Researcher: The target is a WD40 repeat domain-containing protein from Streptosporangiales, possibly a single domain of it, and the binder is a 63-residue minibinder.

Target sequence: MQGVRPAAQAIAVIELEGRAVAVVGGDDPTIQVWEVGQEEPIGLALAGHTSGVTDLATAWVRGRAIVVSGSDDDTTRVWDLASGEQIGEPLMSAMSLTVAEVGGVPVLVTGHADTTVRVWDLSFAGAQR

Starting binder: MPKELFEHRIPPESKEQFRSALEDILILLNTTPELTIEEFPEGIKKLLKEKHGVESEYRVFNN

Computed backbone of the complex, before any changes:
Amino acid sequence: MQGVRPAAQAIAVIELEGRAVAVVGGDDPTIQVWEVGQEEPIGLALAGHTSGVTDLATAWVRGRAIVVSGSDDDTTRVWDLASGEQIGEPLMSAMSLTVAEVGGVPVLVTGHADTTVRVWDLSFAGAQR
Amino acid sequence: MPKELFEHRIPPESKEQFRSALEDILILLNTTPELTIEEFPEGIKKLLKEKHGVESEYRVFNN
């Protein structure tokens, strides 16, 4: 059966230079990046997961567009959208993820099956070279 | 490199209680903009005790 939109299991949108860009994850472990309204991906892909992608979030952190992805491969990964490169090592699996700001500090908030909530500093993203 | 700032351990009676607690933590973020990153772990602990009747523990990581 034509799956449709395909087997997309997560979508997040962010604006880049006045254009809406969608980051799309699904059964394919590679996350595709699309300009909204176009029928072809931009040619940038976020590769590293080894199973389907179940959660995505996007955010601007100190002038840097980032993507956070959760996958059935039991990892959470953070990516620089401009380069398509993963930032840092994979994090542990999370059942939920949200990017937020606490007291001016950009953070990732993750909920986990072991009933923990963990908060991660994302401010490094603006300071990375 | 994302760096872990702190971790709350929440001993819920059910997965539904945990999800509800998580939702309320996110609401706390959005409704208390004056809360600093240093105050946030204690704010979460207080929320969990007062609204969900749960005593949580947290630890803070150095960066």
């Amino acid at each position: 059966m034509q799956g449709v939109r395909p087997a997309a299991q997560a979508i997040a949108v962010i604006e880049l230079e006045g254009r809406a860009v969608a980051v799309v994850g699904g059964d394919d472990p590679t996350i595709q990046v699309w300009e909204v309204g176009q029928e072809e991906p931009i040619g940038l892909a976020l590769a590293g997961h080894t199973s389907g992608v179940t959660d995505l979030a996007t955010a601007w952190v100190r002038g840097r567009a980032i993507v956070v992805s959760g996958s059935d491969d039991d990892t959470t990964r953070v990516w620089d959208l401009a380069s398509g490169e993963q930032i840092g090592e994979p994090l542990m699996s999370a059942m939920s993820l949200t990017v937020a700001e606490v007291g001016g500090v950009p953070v990732l908030v993750t909920g986990h099956a072991d009933t923990t909530v963990r908060v991660w500093d994302l401010s490094f993203a603006g300071a990375q070279r | 490199m994302p760096k872990e700032l702190f971790e709350h351990r929440i001993p819920p009676e059910s997965k539904e209680q945990f999800r509800s607690a998580l939702e309320d933590i996110l609401i706390l973020l959005n409704t208390t903009p004056e809360l600093t990153i240093e105050e946030f772990p204690e704010g979460i602990k207080k929320l969990l005790k007062e609204k969900h009747g749960v005593e949580s523990e947290y630890r803070v990581f150095n960066n």

Where does the binder sit?

Modeller: Its first strand and the preceding loop pair, backbone to backbone, with target residues Thr115 to Asp121. Its first helix lies across a largely nonpolar target surface that includes Met95, Val102, Val109 and Val117. All structures and binding effects here, however plausible, are computed rather than measured.

Researcher: True or false: E4N, F6E, H8V and L22Q together change binding very little.

Modeller: False; predicted binding deteriorates sharply. In the starting binder, Glu4 forms a salt bridge with target Arg118, His8 pairs with the backbone of target Val117, and Phe6 and Leu22 cover target Val119 and Val117. The variant cannot be placed reliably. Polar groups facing those valines may be costly, but no single substitution can be blamed.

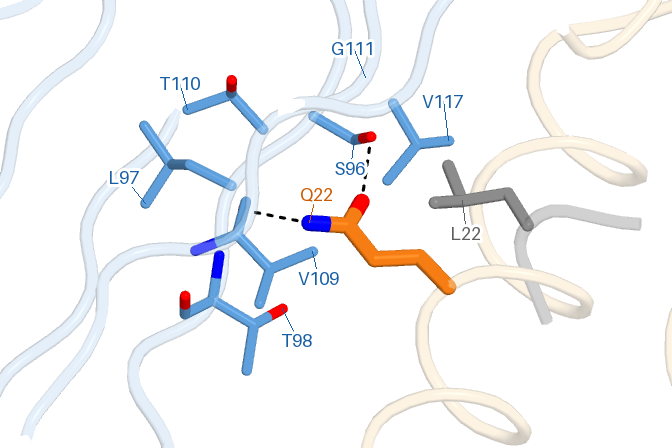
L22Q near target Val109 and Val117, with the old side chain gray, the new one orange and target residues blue. Dashes in these pictures mark polar contacts in a single prediction; the text counts only contacts that most of the models share.

Researcher: After R9K, does the binder attach better than before?

Modeller: No, it is predicted to attach about as before. Binder Arg9 grazes target Thr115 and Thr116. Lysine keeps the charge and settles against Thr116, while binder Glu7 loses its contact there. The starting design stays.

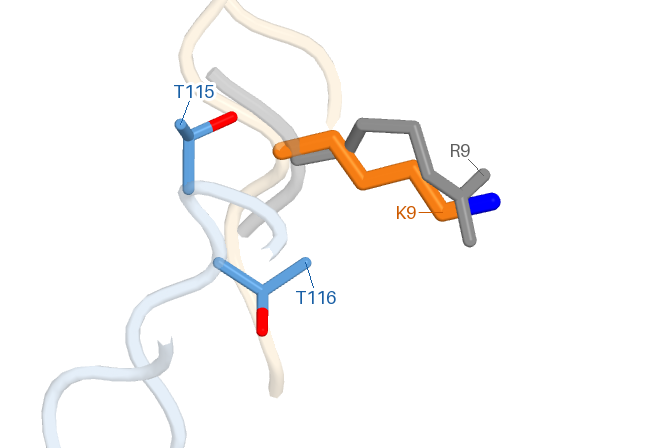
R9K beside target Thr115 and Thr116.

Researcher: Do K3G and F18L leave affinity intact?

Modeller: Yes, predicted affinity is intact, and neither is kept. Binder residue 3 bonds to target Asp121 through its backbone, which glycine can also do. Binder Phe18 rests on target Met95, Thr115, Thr116 and Val117, whereas leucine only skims that area. New contacts from binder Leu22 may compensate.

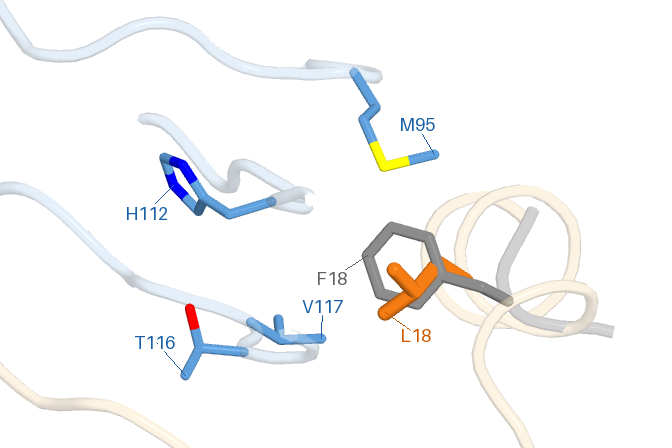
F18L near target Met95, His112, Thr116 and Val117, with the old binder laid onto the new pose.

Researcher: Would F18V strengthen the binder's grip?

Modeller: Yes, it strengthens predicted binding, giving the best design so far. Binder Val18 keeps target Met95 and Thr115 and trades Thr116 and Val117 for Gly111. Binder Arg19 gains a hydrogen bond to the backbone of target Met95. The compact valine may let the helix seat more comfortably.

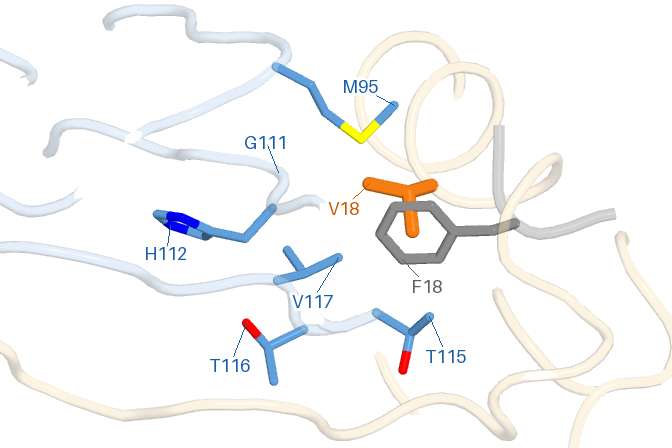
F18V among target Met95, Gly111, Thr115 and their neighbours.

Researcher: State how F6K alters the interaction.

Modeller: The predicted interaction is greatly diminished. Binder Phe6 both pairs with the backbone of target Val119 and lies against it; with lysine, no dependable bound arrangement emerges. Lysine could make the same backbone bond, so the likely problem is exchanging nonpolar cover for a charge.

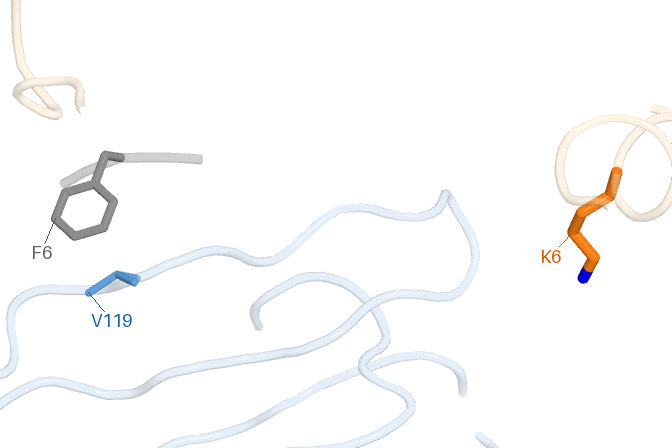
F6K beside target Val119, with the variant laid onto the earlier design's pose.

Researcher: How does binding shift, if at all, with L26K?

Modeller: It hardly shifts in the prediction, so leucine stays. Binder Leu26 only brushes target Thr98 and Ala100, and lysine brushes Thr98. Such a peripheral position probably leaves the charge in water.

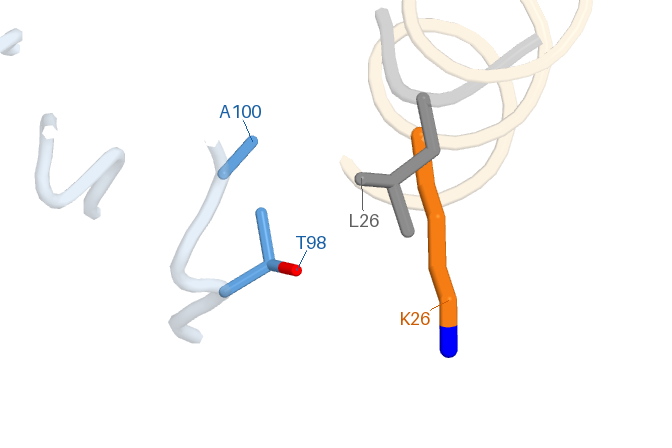
L26K near target Thr98 and Ala100.

Researcher: True or false: compared with the best design so far, L5R with I10S changes binding very little.

Modeller: False; computed binding deteriorates severely, with no trustworthy pose. Binder Leu5 lies against target Val119, Trp120 and Asp121, and binder Ile10 against target Thr115. These nonpolar side chains may shelter the backbone bonds at either end of the strand, though their effects cannot be separated.

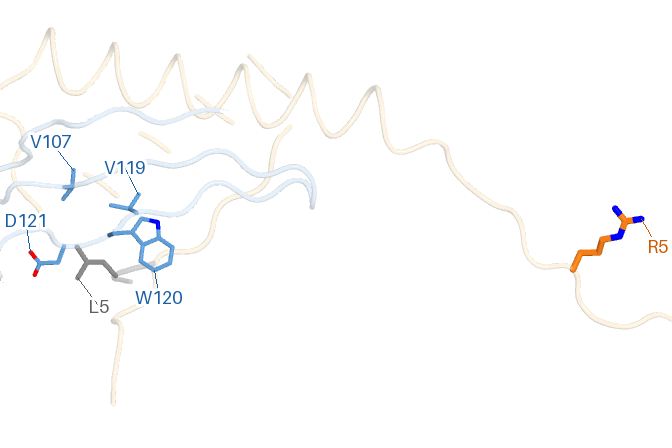
L5R near target Val107, Val119, Trp120 and Asp121, with the variant laid onto the earlier design's pose.

Researcher: With M1S, P2S and R9K, does the binder attach better?

Modeller: Yes, it is predicted to attach better, and all three carry forward. Binder residue 1 makes only glancing contact either way, and Ser2 gives up proline's packing with target Val78, Leu91 and Leu122. Binder Arg9 sits near the like-charged target Arg118, and lysine avoids that approach. This may help, but R9K alone is neutral in the starting design, so the cause is uncertain.

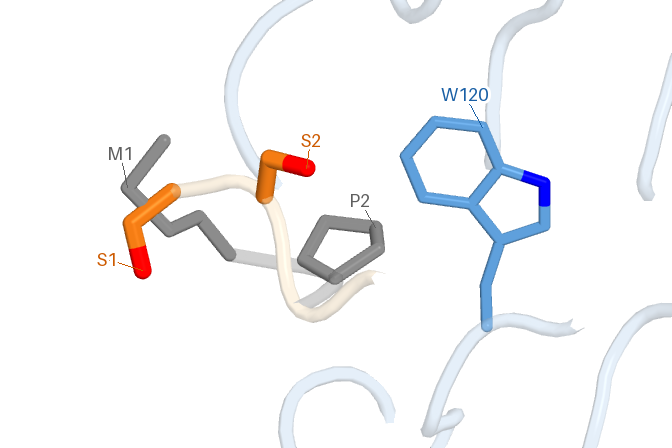
P2S and M1S near target Trp120, with the old binder laid onto the new pose.

Researcher: Do S2P, E4V, L26K and F40A leave affinity unchanged?

Modeller: No, predicted affinity actually increases, and all four are kept. Binder Pro2 nestles against target Leu91, Trp120 and Phe124, and binder Lys26 meets target Thr98. Binder Val4 still touches target Arg118 and Trp120 without the salt bridge, while Ala40 surrenders most of phenylalanine's contact with target Val102 and Val119. Binder Arg19 gains a salt bridge to target Asp55. The credit belongs to the set.

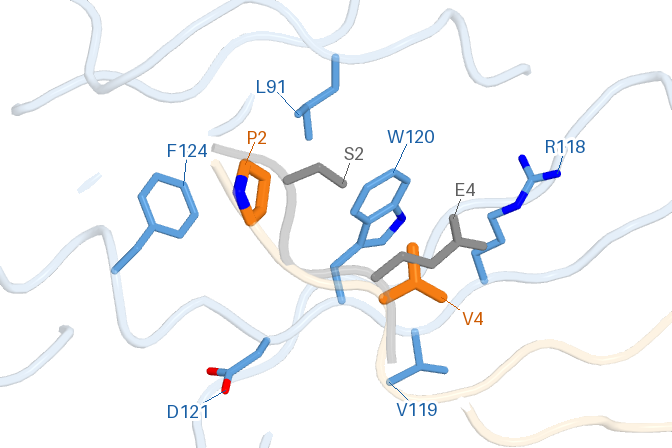
E4V and S2P near target Leu91, Arg118, Trp120 and Phe124.

Researcher: Would I25V tighten the grip?

Modeller: No, modelled binding stays roughly where it is, and isoleucine remains. Binder Ile25 scarcely reaches target Val109 and Val117. Valine still grazes Val109 and stays nonpolar, so little seems to be lost.

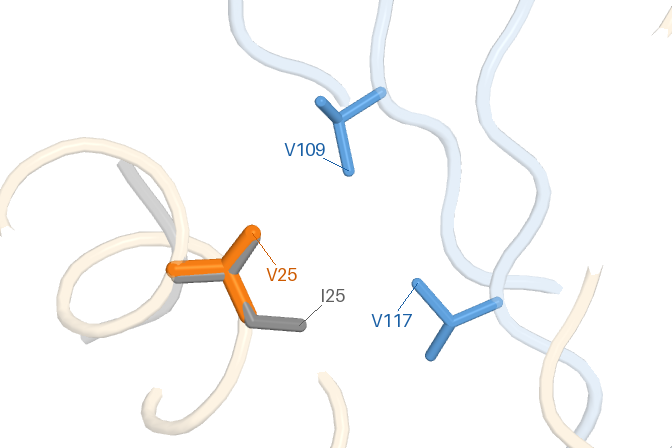
I25V beside target Val109 and Val117.

Researcher: State how E13L and I37V alter the interaction.

Modeller: The predicted interaction is enhanced, making this the best design so far. Binder Glu13 has no lasting contact, while leucine lightly touches target Met95. Binder Val37 keeps target Val102 but loses Val105. Binder Lys9 and Pro12 gain contact with target Thr115, and binder Ile10 with target Val117, although hydrogen bonds disappear elsewhere. These mixed changes don't clearly explain the gain.

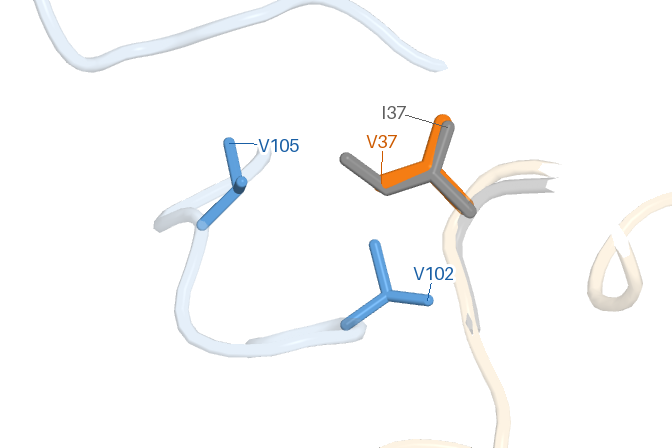
I37V near target Val102 and Val105.

Researcher: Does binding shift with P2S alone?

Modeller: It doesn't shift appreciably in the prediction, so proline stays. Binder Ser2 keeps target Trp120 but loses Leu91 and Phe124, suggesting that those extra contacts contribute little.

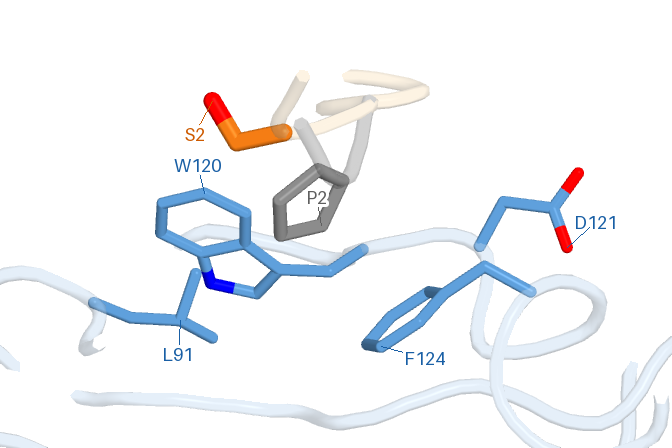
P2S near target Leu91, Trp120 and Phe124.

Researcher: True or false: I25E with L29I changes binding very little.

Modeller: False; predicted binding deteriorates greatly. Binder Ile29 retains leucine's contacts with target Ala100 and Val102 and adds Glu101. Binder Glu25 loses isoleucine's hold on target Val109 and hovers by Val117 and Val119. A carboxylate shedding water beside valines is a plausible cost, though neither substitution is isolated.

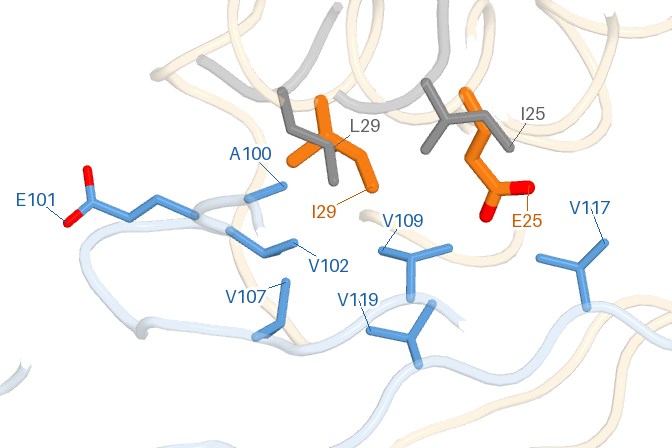
L29I and I25E near target Ala100, Val102, Val109, Val117 and Val119.

Researcher: After F6I, E23D, N30I and L35R, does the binder attach better?

Modeller: No, about as before in the prediction, and none is kept. Binder Ile6 preserves the backbone bond and packing with target Val119, suggesting that an aromatic ring is optional. Binder residue 23 makes no steady contact either way. Binder Ile30 keeps target Ala100 but loses asparagine's hydrogen bond to target Glu101, and binder Arg35 retains the backbone bond to target Gly103.

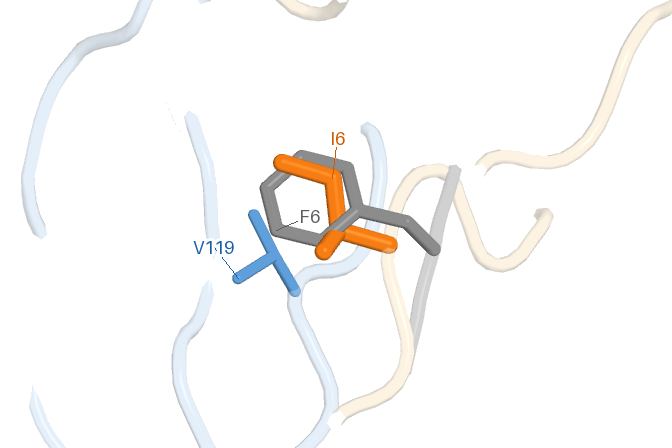
F6I beside target Val119.

Researcher: Do K15H and R19T leave affinity intact?

Modeller: Yes, computed affinity is intact, and the best design so far stands. Binder His15 touches target Met95 as lysine does, adding a hydrogen bond to its backbone. Binder Thr19 replaces the salt bridge to target Asp55 with a hydrogen bond to target Ser96. These polar exchanges may balance out.

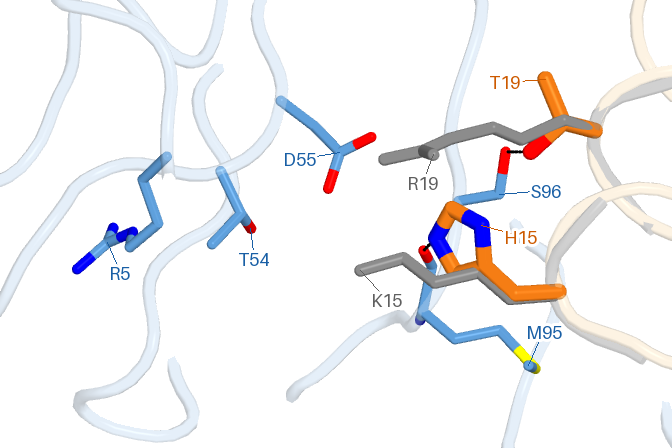
R19T and K15H near target Asp55, Met95 and Ser96.

Researcher: Would P2W, P12L, V18L and T36V strengthen the grip?

Modeller: No, predicted binding stays about level, and none carries forward. Binder Trp2 spreads beyond proline's patch to target Val78, Ile87 and Leu122, and bonds to the backbone of target Glu89. Binder Leu12 and Leu18 keep their predecessors' contacts, and Val36 remains marginal. Covering more surface brings no evident benefit in this combination.

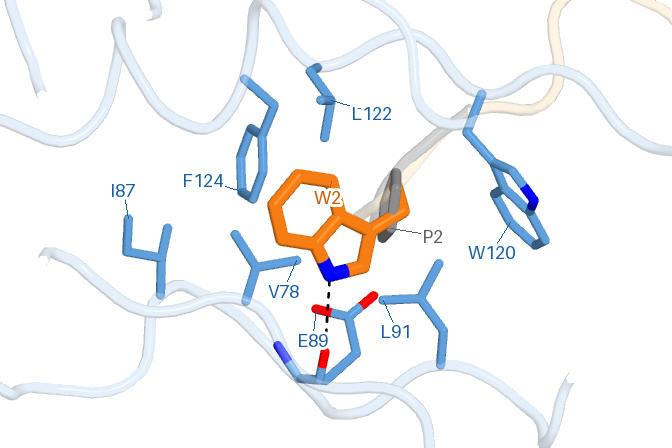
P2W among target Val78, Ile87, Glu89, Leu91, Trp120 and Phe124.

Researcher: Which design is best overall?

Modeller: The one carrying M1S, E4V, R9K, E13L, F18V, L26K, I37V and F40A. It is predicted to bind far better than the start, with a confidently modelled interface.

Final binder: SPKVLFEHKIPPLSKEQVRSALEDIKILLNTTPELTVEEAPEGIKKLLKEKHGVESEYRVFNN

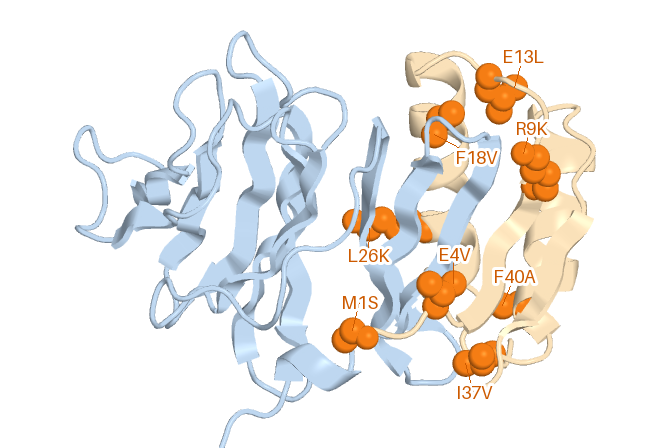
The final complex, with the target pale blue, the binder pale orange and side chains that differ from the start as orange spheres.

Researcher: What does this target want from a binder?

Modeller: The predictions favor a paired strand backed by nonpolar side chains. Binder Lys3, Leu5, Phe6, His8 and Ile10 make backbone bonds along target Thr115 to Asp121. Binder position 6 suits phenylalanine or, in combination, isoleucine; keeping positions 5 and 10 nonpolar looks prudent.

They also favor an aliphatic helix face, with binder Val18, Leu22, Ile25 and Leu29 covering target Met95, Gly111, Val117, Val109 and Val102. At binder position 18, valine outperforms phenylalanine, and leucine is tolerated in combinations. Binder positions 2, 15, 19 and 26 accept more varied chemistry.

They disfavor charged or polar side chains against the target's valine patch. That is clearest for lysine at binder position 6, and suggested by combined substitutions at positions 5, 22 and 25.